# Fitting a nanobody to the helix and loops of ThiS

A protein surface that mixes greasy side chains, opposite charges and exposed backbone poses an awkward chemical problem. A binder must cover the nonpolar parts while compensating every polar group it takes away from water. Here the surface belongs to the sulfur carrier protein ThiS from Saccharospirillaceae, and the binder is a 123-residue nanobody.

Target: MISIQINQTPVELVARCSVEEALRTVVQTQDGMALAVNGVVVPKSQWHQTLVAHGDELHLFRAVAGG

Starting nanobody: QVQLVESGGGLVQAGGSLRLSCAASGATSILIIMTWFRQAPGKEREFVAAVGSSGSFTTYLPSVKGRFTISRDNAKNTVYLQMSSLKPEDTAVYYCGGQLRYVPSSGAGRIYWGQGTQVTVSS

Co-folded model of the target and the binder:
């Protein structure tokens, strides 16, 4: 079992998994969202292959075009 | 509301092979992470392998990588652990685990465990 934080909220995961699976345990949709893991932005195309580890800090935020 | 039942454990000689199965029932369409853990006598429960909802990722305990393969058949709601080149140190009770995705009515994804199946590897 591992524990991570998503937007400063503790999240328990049964095992190491991709960030995509981790997000699906706590949000209904990932559409329009961007992600940083430990302060580093992870492109959405990489979410399926980027694994979380115990203690990781994830920040999920709305992605906007042109800022 | 999910039940996980392991099967396929037993006694096997070192160097042998065994396939564990974990049948899921209930709200299985929302199981997104499936895993195998094991616990040997006098030891803490140890992660063995995990697989994502579409099979898009797998992770393994380093000491079993290359010998064990986790897979899932979503049509049968079943997760497998194919164990090869078994060693006496693989002797343990093997537990299947699963985690649901977020559901608005239930909130964050709950984690479920099976009762375990014994694997004994003799030299």
């Amino acid at each position: 079992m591992i524990s991570i934080q998503i937007n400063q909220t503790p999240v328990e995961l049964v095992a190491r998994c991709s960030v995509e699976e981790a997000l699906r345990t706590v949000v209904q949709t990932q559409d329009g969202m961007a992600l940083a893991v430990n302060g580093v932005v992870v492109p959405k195309s990489q979410w399926h292959q980027t694994l979380v580890a115990h203690g990781d800090e994830l920040h999920l935020f709305r992605a906007v075009a042109g800022g | 509301q999910v039940q996980l039942v392991e099967s396929g454990g037993g006694l096997v000689q070192a160097g042998g092979s065994l396939r564990l199965s974990c049948a899921a029932s209930g709200a299985t369409s929302i199981l997104i992470i499936m895993t195998w853990f094991r616990q040997a006598p006098g030891k803490e429960r140890e992660f063995v392998a995990a697989v994502g909802s579409s099979g898009s990722f797998t992770t393994y305990l380093p000491s079993v990588k290359g010998r064990f393969t986790i897979s899932r058949d979503n049509a049968k709601n079943t997760v497998y652990l194919q164990m090869s080149s078994l060693k006496p140190e693989d002797t343990a009770v093997y537990y299947c685990g699963g985690q649901l995705r977020y559901v608005p009515s239930s909130g964050a994804g709950r984690i479920y465990w099976g009762q375990g199946t014994q694997v004994t590897v003799s030299s």

All structures and binding outcomes here come from computation, not measurement. Numbering runs sequentially along each chain and follows no antibody scheme. Each step edits the nanobody and is compared with the parent, the best design so far.

## 1. p.Ala108Pro

Problem: Which better describes the p.Ala108Pro variant: a stronger binder than the parent, or a weaker one?

Solution: A stronger one, by prediction, and it becomes the parent. In CDR3, Ala108 grazes target Thr25, while proline brushes both Thr25 and Val26. So little contact suggests that the ring helps by stiffening the loop. Binder Ser53 also gains a hydrogen bond to target Glu21.

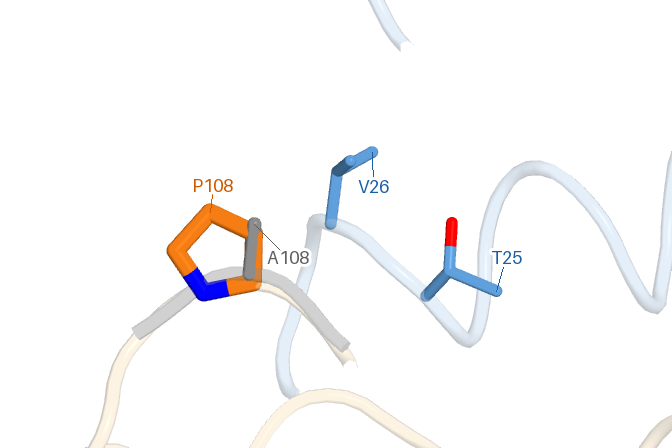
The p.Ala108Pro edit beside target Thr25 and Val26, with the old side chain gray, the new one orange and target residues blue. Only one of the repeated predictions is pictured each time, with dashes for its possible hydrogen bonds; the text counts only contacts that most of the models share.

## 2. p.Gln99Glu and p.Tyr102Ile

Problem: Do these CDR3 edits make a better binder?

Solution: No, a far worse one is predicted, with no reliable docking. Gln99 hydrogen-bonds to the backbone of target Glu12 and Val14, and Tyr102 lies along target Thr25 to Gln28. Glutamate lacks the amide's hydrogen donor and brings negative charge, a plausible culprit, though the edits are not separated.

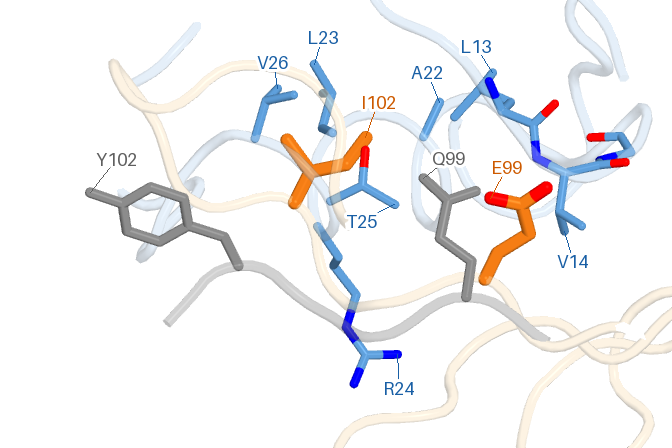
The p.Gln99Glu and p.Tyr102Ile edits, laid onto the parent's pose, near target Leu13 to Ala15 and Ala22 to Val26.

## 3. p.Tyr102Trp and p.Gly109Ser

Problem: True or false: this variant binds less tightly than the parent.

Solution: True, predicted binding is much weaker. Trp102 keeps tyrosine's contacts, including a backbone hydrogen bond to target Arg24. Ser109, also in CDR3, rests against target Thr25 but loses glycine's backbone bond to it. That bond may need a conformation that glycine adopts most easily.

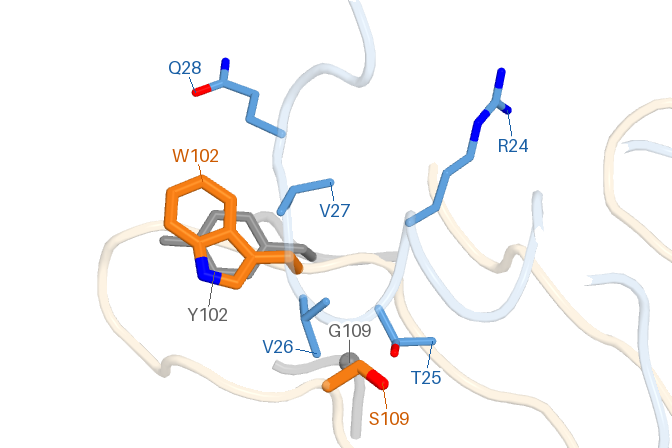
The p.Tyr102Trp and p.Gly109Ser edits beside target Arg24 to Gln28.

## 4. p.Pro104Leu and p.Pro108Tyr

Problem: How do these edits affect the bound state?

Solution: It is strongly destabilised in the model, which finds no dependable placement. Pro104 lies against target Gln28, and Pro108 skims target Thr25 and Val26. Replacing both rings may slacken CDR3, or the larger side chains may not fit.

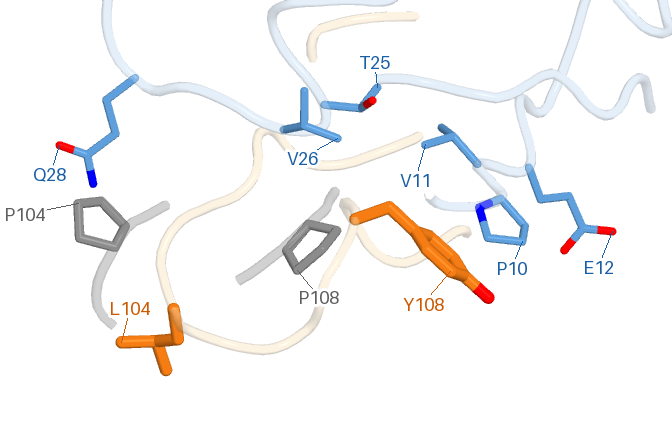
The p.Pro104Leu and p.Pro108Tyr edits with target Pro10 to Glu12, Thr25, Val26 and Gln28.

## 5. p.Phe57Leu and p.Tyr102Trp

Problem: Could these edits cost the binder some grip?

Solution: No, the predicted grip tightens, and both carry forward. In CDR2, Phe57 touches target Cys17 and Glu21, whereas Leu57 meets target Ser18 and Leu51, a natural nonpolar partner. Trp102 preserves tyrosine's contacts. Neither edit earns sole credit, but tryptophan's success in this pair points to Ser109 as the trouble in step 3.

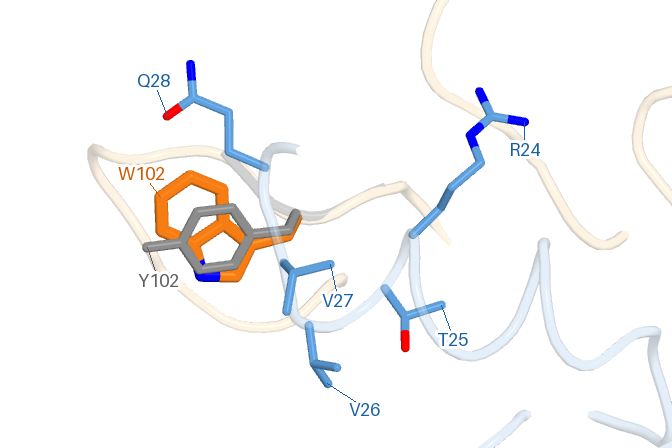
The p.Tyr102Trp edit alongside target Arg24 to Gln28.

## 6. p.Thr35Tyr, p.Ser54His and p.Ile111Arg

Problem: Can you tell whether these edits damage the interface?

Solution: Yes, predicted binding suffers badly, and the complex's arrangement becomes uncertain. Thr35 in CDR1 and Ile111 in CDR3 cover target Val14, with Ile111 also reaching target Met1. Ser54 in CDR2 only skims target Glu21. Extra bulk and charge probably suit the greasy Val14 patch poorly.

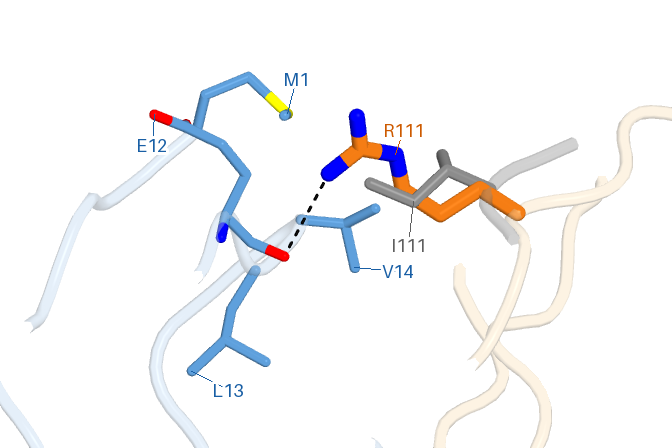
The p.Ile111Arg edit near target Met1 and Glu12 to Val14.

## 7. p.Ile33Leu and p.Leu57Met

Problem: Is this variant a stronger binder than the parent, or a weaker one?

Solution: A weaker one, by prediction. In CDR1, Leu33 keeps isoleucine's contacts with target Val14 and Cys17 and adds Glu21. Met57 keeps target Leu51 but leaves Ser18, and binder Ser53 loses a backbone hydrogen bond to target Glu21. Both swaps stay hydrophobic, so shape may be what matters.

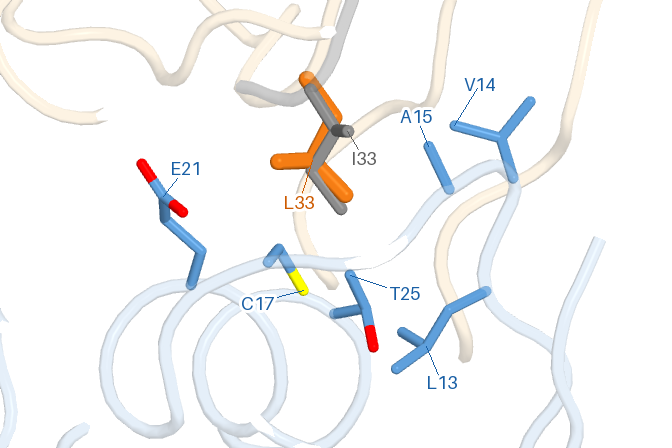
The p.Ile33Leu edit among target Leu13 to Ala15, Cys17, Glu21 and Thr25.

## 8. p.Ile111Ala

Problem: Does p.Ile111Ala make a better binder?

Solution: No, the model rates it far worse. Isoleucine presses against target Met1 and Val14, while alanine scarcely reaches Val14. This lone edit shows the position's importance, probably as hydrophobic cover for those two residues.

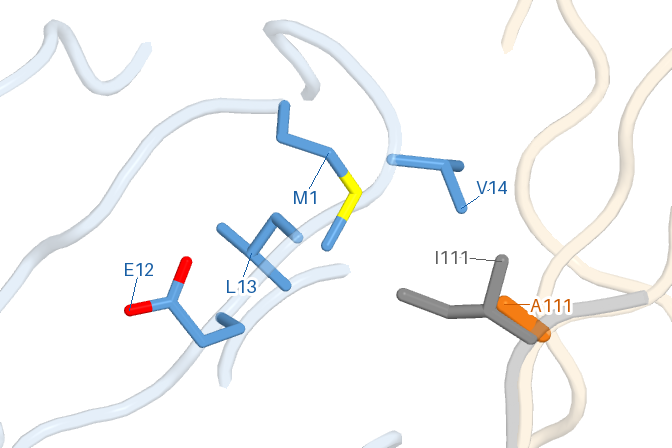
The p.Ile111Ala edit facing target Met1 and Glu12 to Val14.

## 9. p.Ala50Pro

Problem: True or false: the p.Ala50Pro variant binds less tightly than the parent.

Solution: True, according to the prediction. Either residue at this CDR2 position merely brushes target Ala15 and Arg16, so direct contacts explain little. Proline may distort the backbone, which would fit binder Thr59 losing touch with target Leu51.

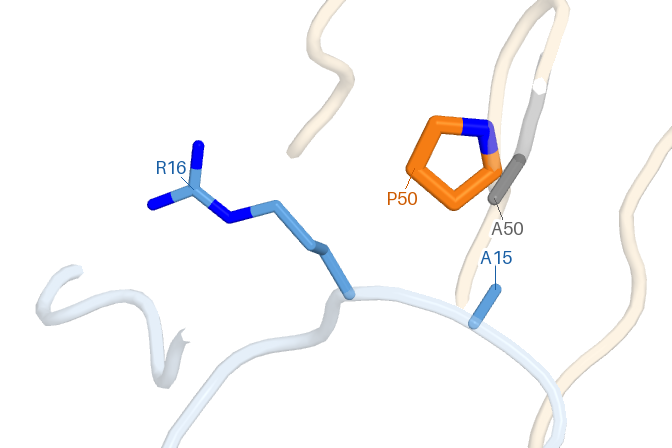
The p.Ala50Pro edit next to target Ala15 and Arg16.

## 10. p.Ile32Leu

Problem: How would you characterise the impact of p.Ile32Leu on the bound state?

Solution: Its computed stability is about the same, so the parent stays. Both isomers in CDR1 lie against target Arg24 and Thr25, apparently offering equivalent nonpolar surface. Binder Ser53 loses a hydrogen bond to target Arg24 without evident cost.

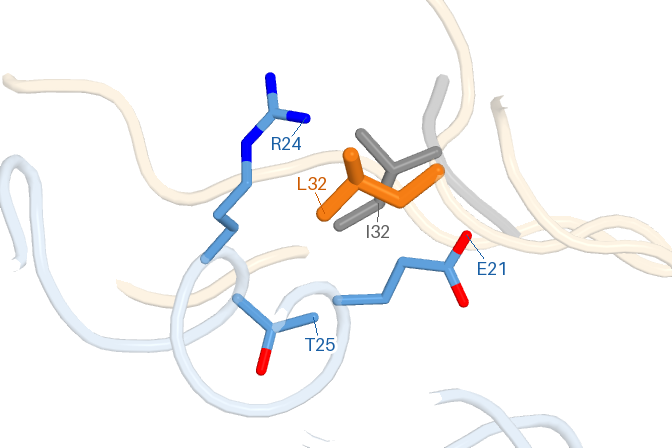
The p.Ile32Leu edit against target Glu21, Arg24 and Thr25.

## 11. p.Ser29Asp, p.Ile32Leu and p.Leu100Thr

Problem: Could these edits loosen the binder's grip?

Solution: No, it is predicted to tighten, and all three join the parent. Leu32 now meets target Glu21 and Arg24, leaving Thr25. Position 29 in CDR1 has no lasting contact before or after, and position 100 in CDR3 still just grazes target Thr25. Since Leu32 alone was neutral, the polar edits probably contribute, though the contacts do not show how.

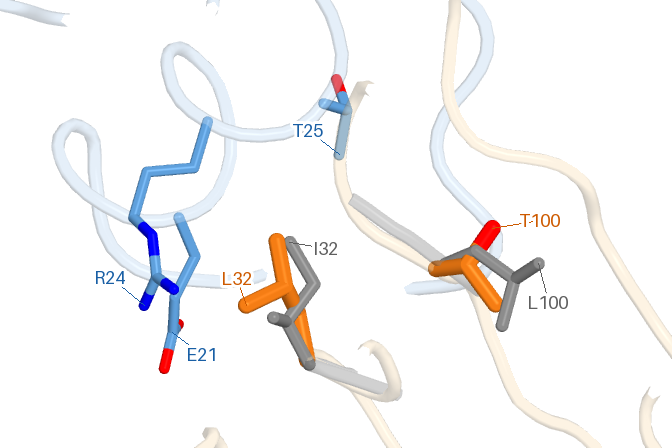
The p.Ile32Leu and p.Leu100Thr edits near target Glu21, Arg24 and Thr25.

## 12. p.Pro108Leu and p.Gly109Glu

Problem: Do these edits damage the interface?

Solution: Yes, binding is expected to suffer greatly, and no trustworthy complex emerges. In the parent, Pro108 brushes target Thr25 and Gly109 bonds to its backbone. Replacing both probably changes the local loop shape that supports this bond.

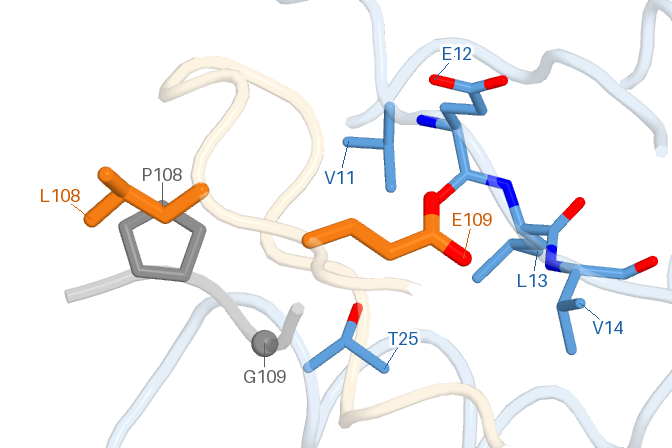
The p.Pro108Leu and p.Gly109Glu edits, laid onto the parent's pose, with target Val11 to Val14 and Thr25.

## 13. p.Leu57Lys, p.Arg101Leu and p.Ile111Val

Problem: Which describes this variant: stronger than the parent, or weaker?

Solution: Much weaker, in the model. Lys57 leaves target Ser18 and Leu51 for Gln49, and Val111 keeps target Val14 but loses Met1. In CDR3, Leu101 rests on target Arg24, removing a close pairing of positive charges. Any relief seems outweighed by lost hydrophobic contact.

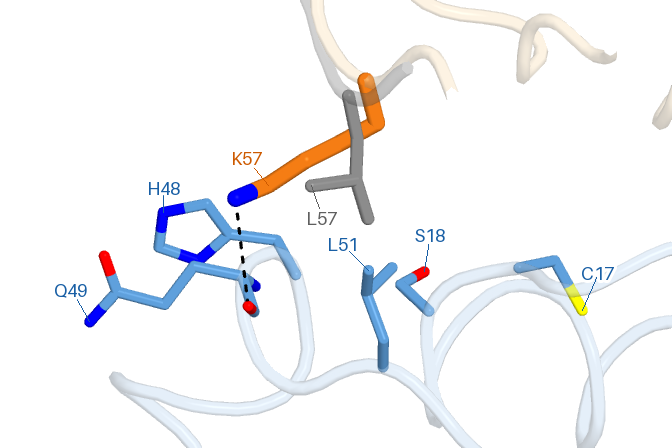
The p.Leu57Lys edit with target Cys17, Ser18, His48, Gln49 and Leu51.

## 14. p.Ala50Ser, p.Gly52Asp and p.Leu57Arg

Problem: Do these CDR2 edits improve the binder?

Solution: No, predicted binding is worse. Ser50, like alanine, skims target Ala15 and Arg16. Where Gly52 hardly touched target Glu21, aspartate sets a like charge against it. Arg57 bonds to the backbone of target His48 and touches Gln49, but abandons Ser18 and Leu51. Repulsion and lost packing could both contribute.

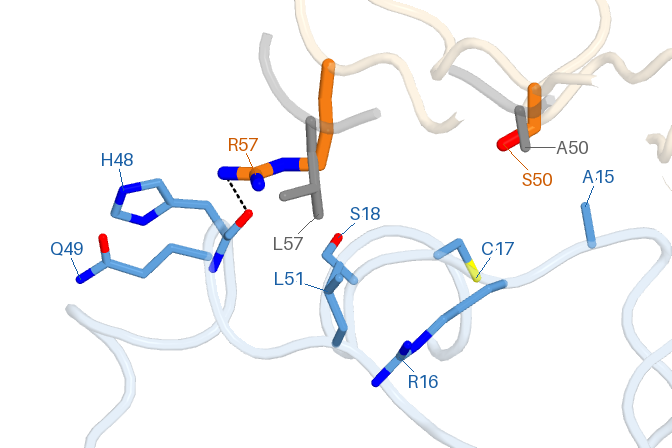
The p.Ala50Ser and p.Leu57Arg edits near target Ala15 to Ser18, His48, Gln49 and Leu51.

## 15. p.Thr35Ser, p.Ser53Tyr and p.Gln99Arg

Problem: True or false: this variant binds less tightly than the parent.

Solution: True, the prediction is far poorer and offers no convincing binding mode. The edits disturb Thr35's contact with target Val14, Ser53's hydrogen bonds to target Glu21, and Gln99's bonds to the target backbone. Tyrosine and arginine may be too large for these polar fits, but blame cannot be apportioned.

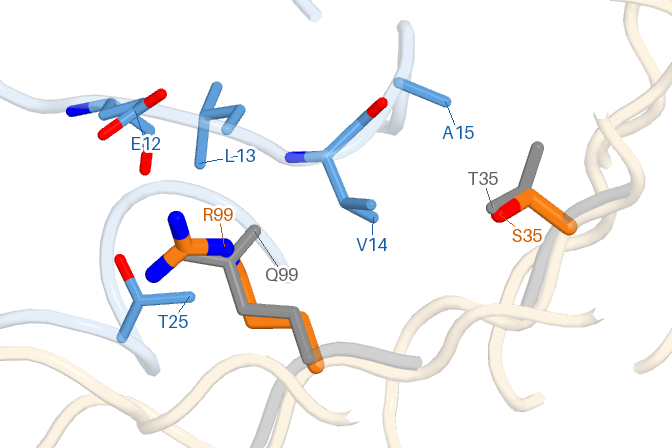
The p.Thr35Ser and p.Gln99Arg edits, laid onto the parent's pose, beside target Glu12 to Ala15 and Thr25.

## 16. p.Gly52Tyr

Problem: What does p.Gly52Tyr do to the bound state?

Solution: It is predicted to destabilise it sharply. Glycine only skims target Glu21, while tyrosine contacts target Arg16, Cys17 and Glu21 and bonds to Arg16's backbone. However, binder Ser53 loses its hydrogen bonds to Glu21, and binder Leu57 leaves target Ser18. The ring apparently makes its contacts by displacing better ones.

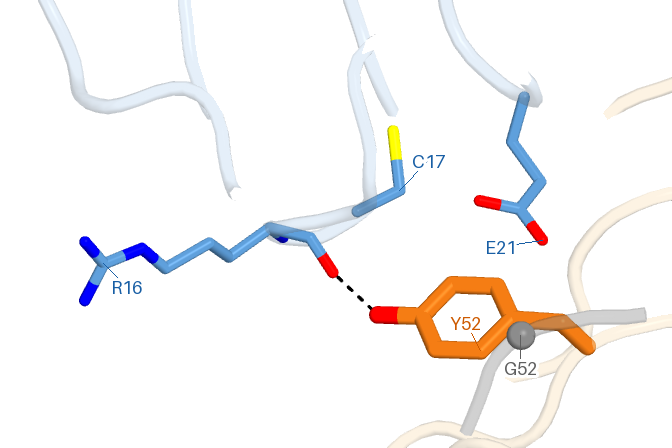
The p.Gly52Tyr edit among target Arg16, Cys17 and Glu21.

## 17. p.Thr100Val, p.Arg101Asn and p.Trp102Ile

Problem: Could these CDR3 edits cost some grip?

Solution: No, the modelled grip stays about as before, and the parent is retained. Val100 still grazes target Thr25, and Asn101 removes the like charge beside target Arg24. Ile102 keeps the backbone bond to Arg24 and the contacts with target Val26 to Gln28, adding Thr25. An aromatic ring seems dispensable here, which casts suspicion on Glu99 in step 2.

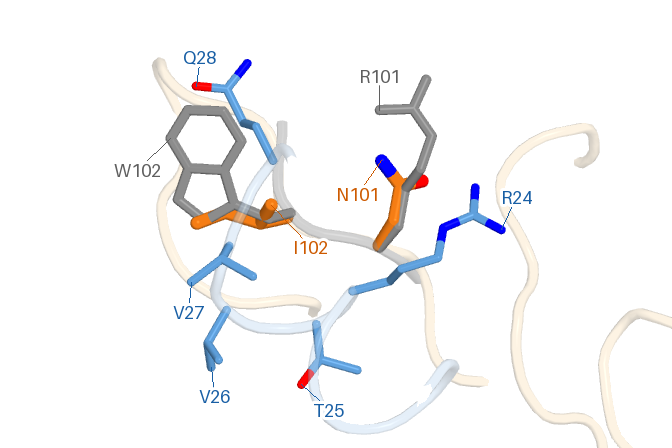
The p.Arg101Asn and p.Trp102Ile edits along target Arg24 to Gln28.

## 18. p.Pro104Ala and p.Gly109Arg

Problem: Would you say these edits damage the interface?

Solution: Yes, predicted binding suffers severely. Position 104 has no persistent contact as either residue. Arg109 loses glycine's backbone bond to target Thr25 and finds no stable partner. Every variant replacing Gly109 fares badly, which implicates it, although each carries a second edit.

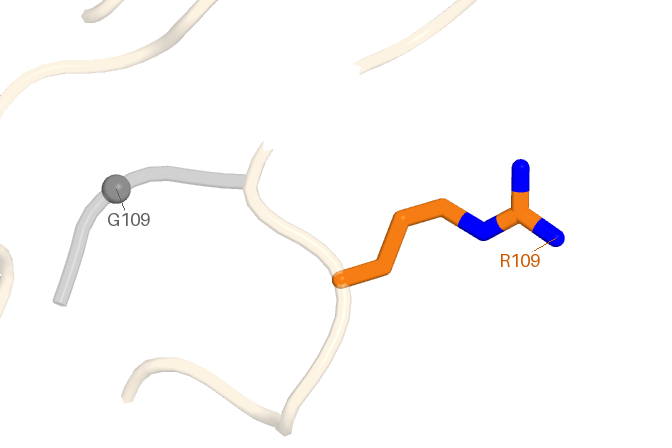
The p.Gly109Arg edit, with the parent laid onto the new pose and no target residue near enough to draw.

## What this target wants

The best design comes from step 11 and carries p.Ser29Asp, p.Ile32Leu, p.Phe57Leu, p.Leu100Thr, p.Tyr102Trp and p.Ala108Pro. It is predicted to bind far better than the start, with a confidently modelled interface.

Final nanobody: QVQLVESGGGLVQAGGSLRLSCAASGATDILLIMTWFRQAPGKEREFVAAVGSSGSLTTYLPSVKGRFTISRDNAKNTVYLQMSSLKPEDTAVYYCGGQTRWVPSSGPGRIYWGQGTQVTVSS

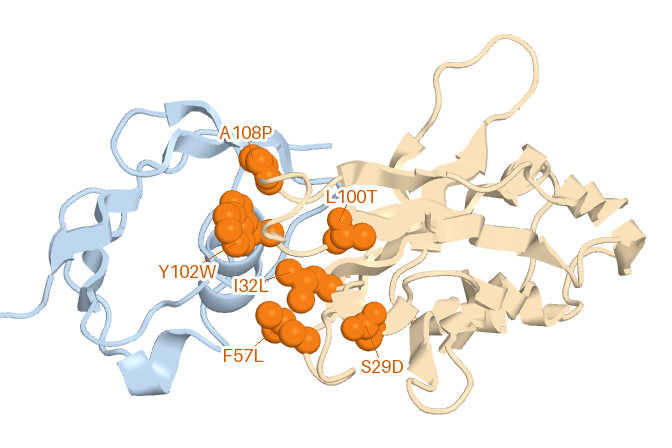
The final complex, with the target pale blue, the binder pale orange and side chains that differ from the start as orange spheres.

The predictions favor hydrophobic cover for target Met1 and Val14, above all from binder Ile111, with Ile33, Thr35 and framework Phe37 and Trp113 alongside. They also favor Leu57 against target Leu51, and leucine or isoleucine at binder position 32.

Three binder residues hold the target's backbone in CDR3: Gln99 through its neutral amide, and residue 102 and Gly109 through their main chains. Position 102 accepts aromatic or, in one combination, aliphatic bulk, while the favored pair at 108 and 109 is proline and glycine. In CDR2, tiny Gly52 appears to leave room for Ser53 to bond to target Glu21.

The predictions argue against shrinking Ile111, crowding position 52 and placing proline at 50. With less certainty, because the edits came in groups, they also argue against replacing Gly109 or putting charges at binder positions 52, 57, 99 and 111.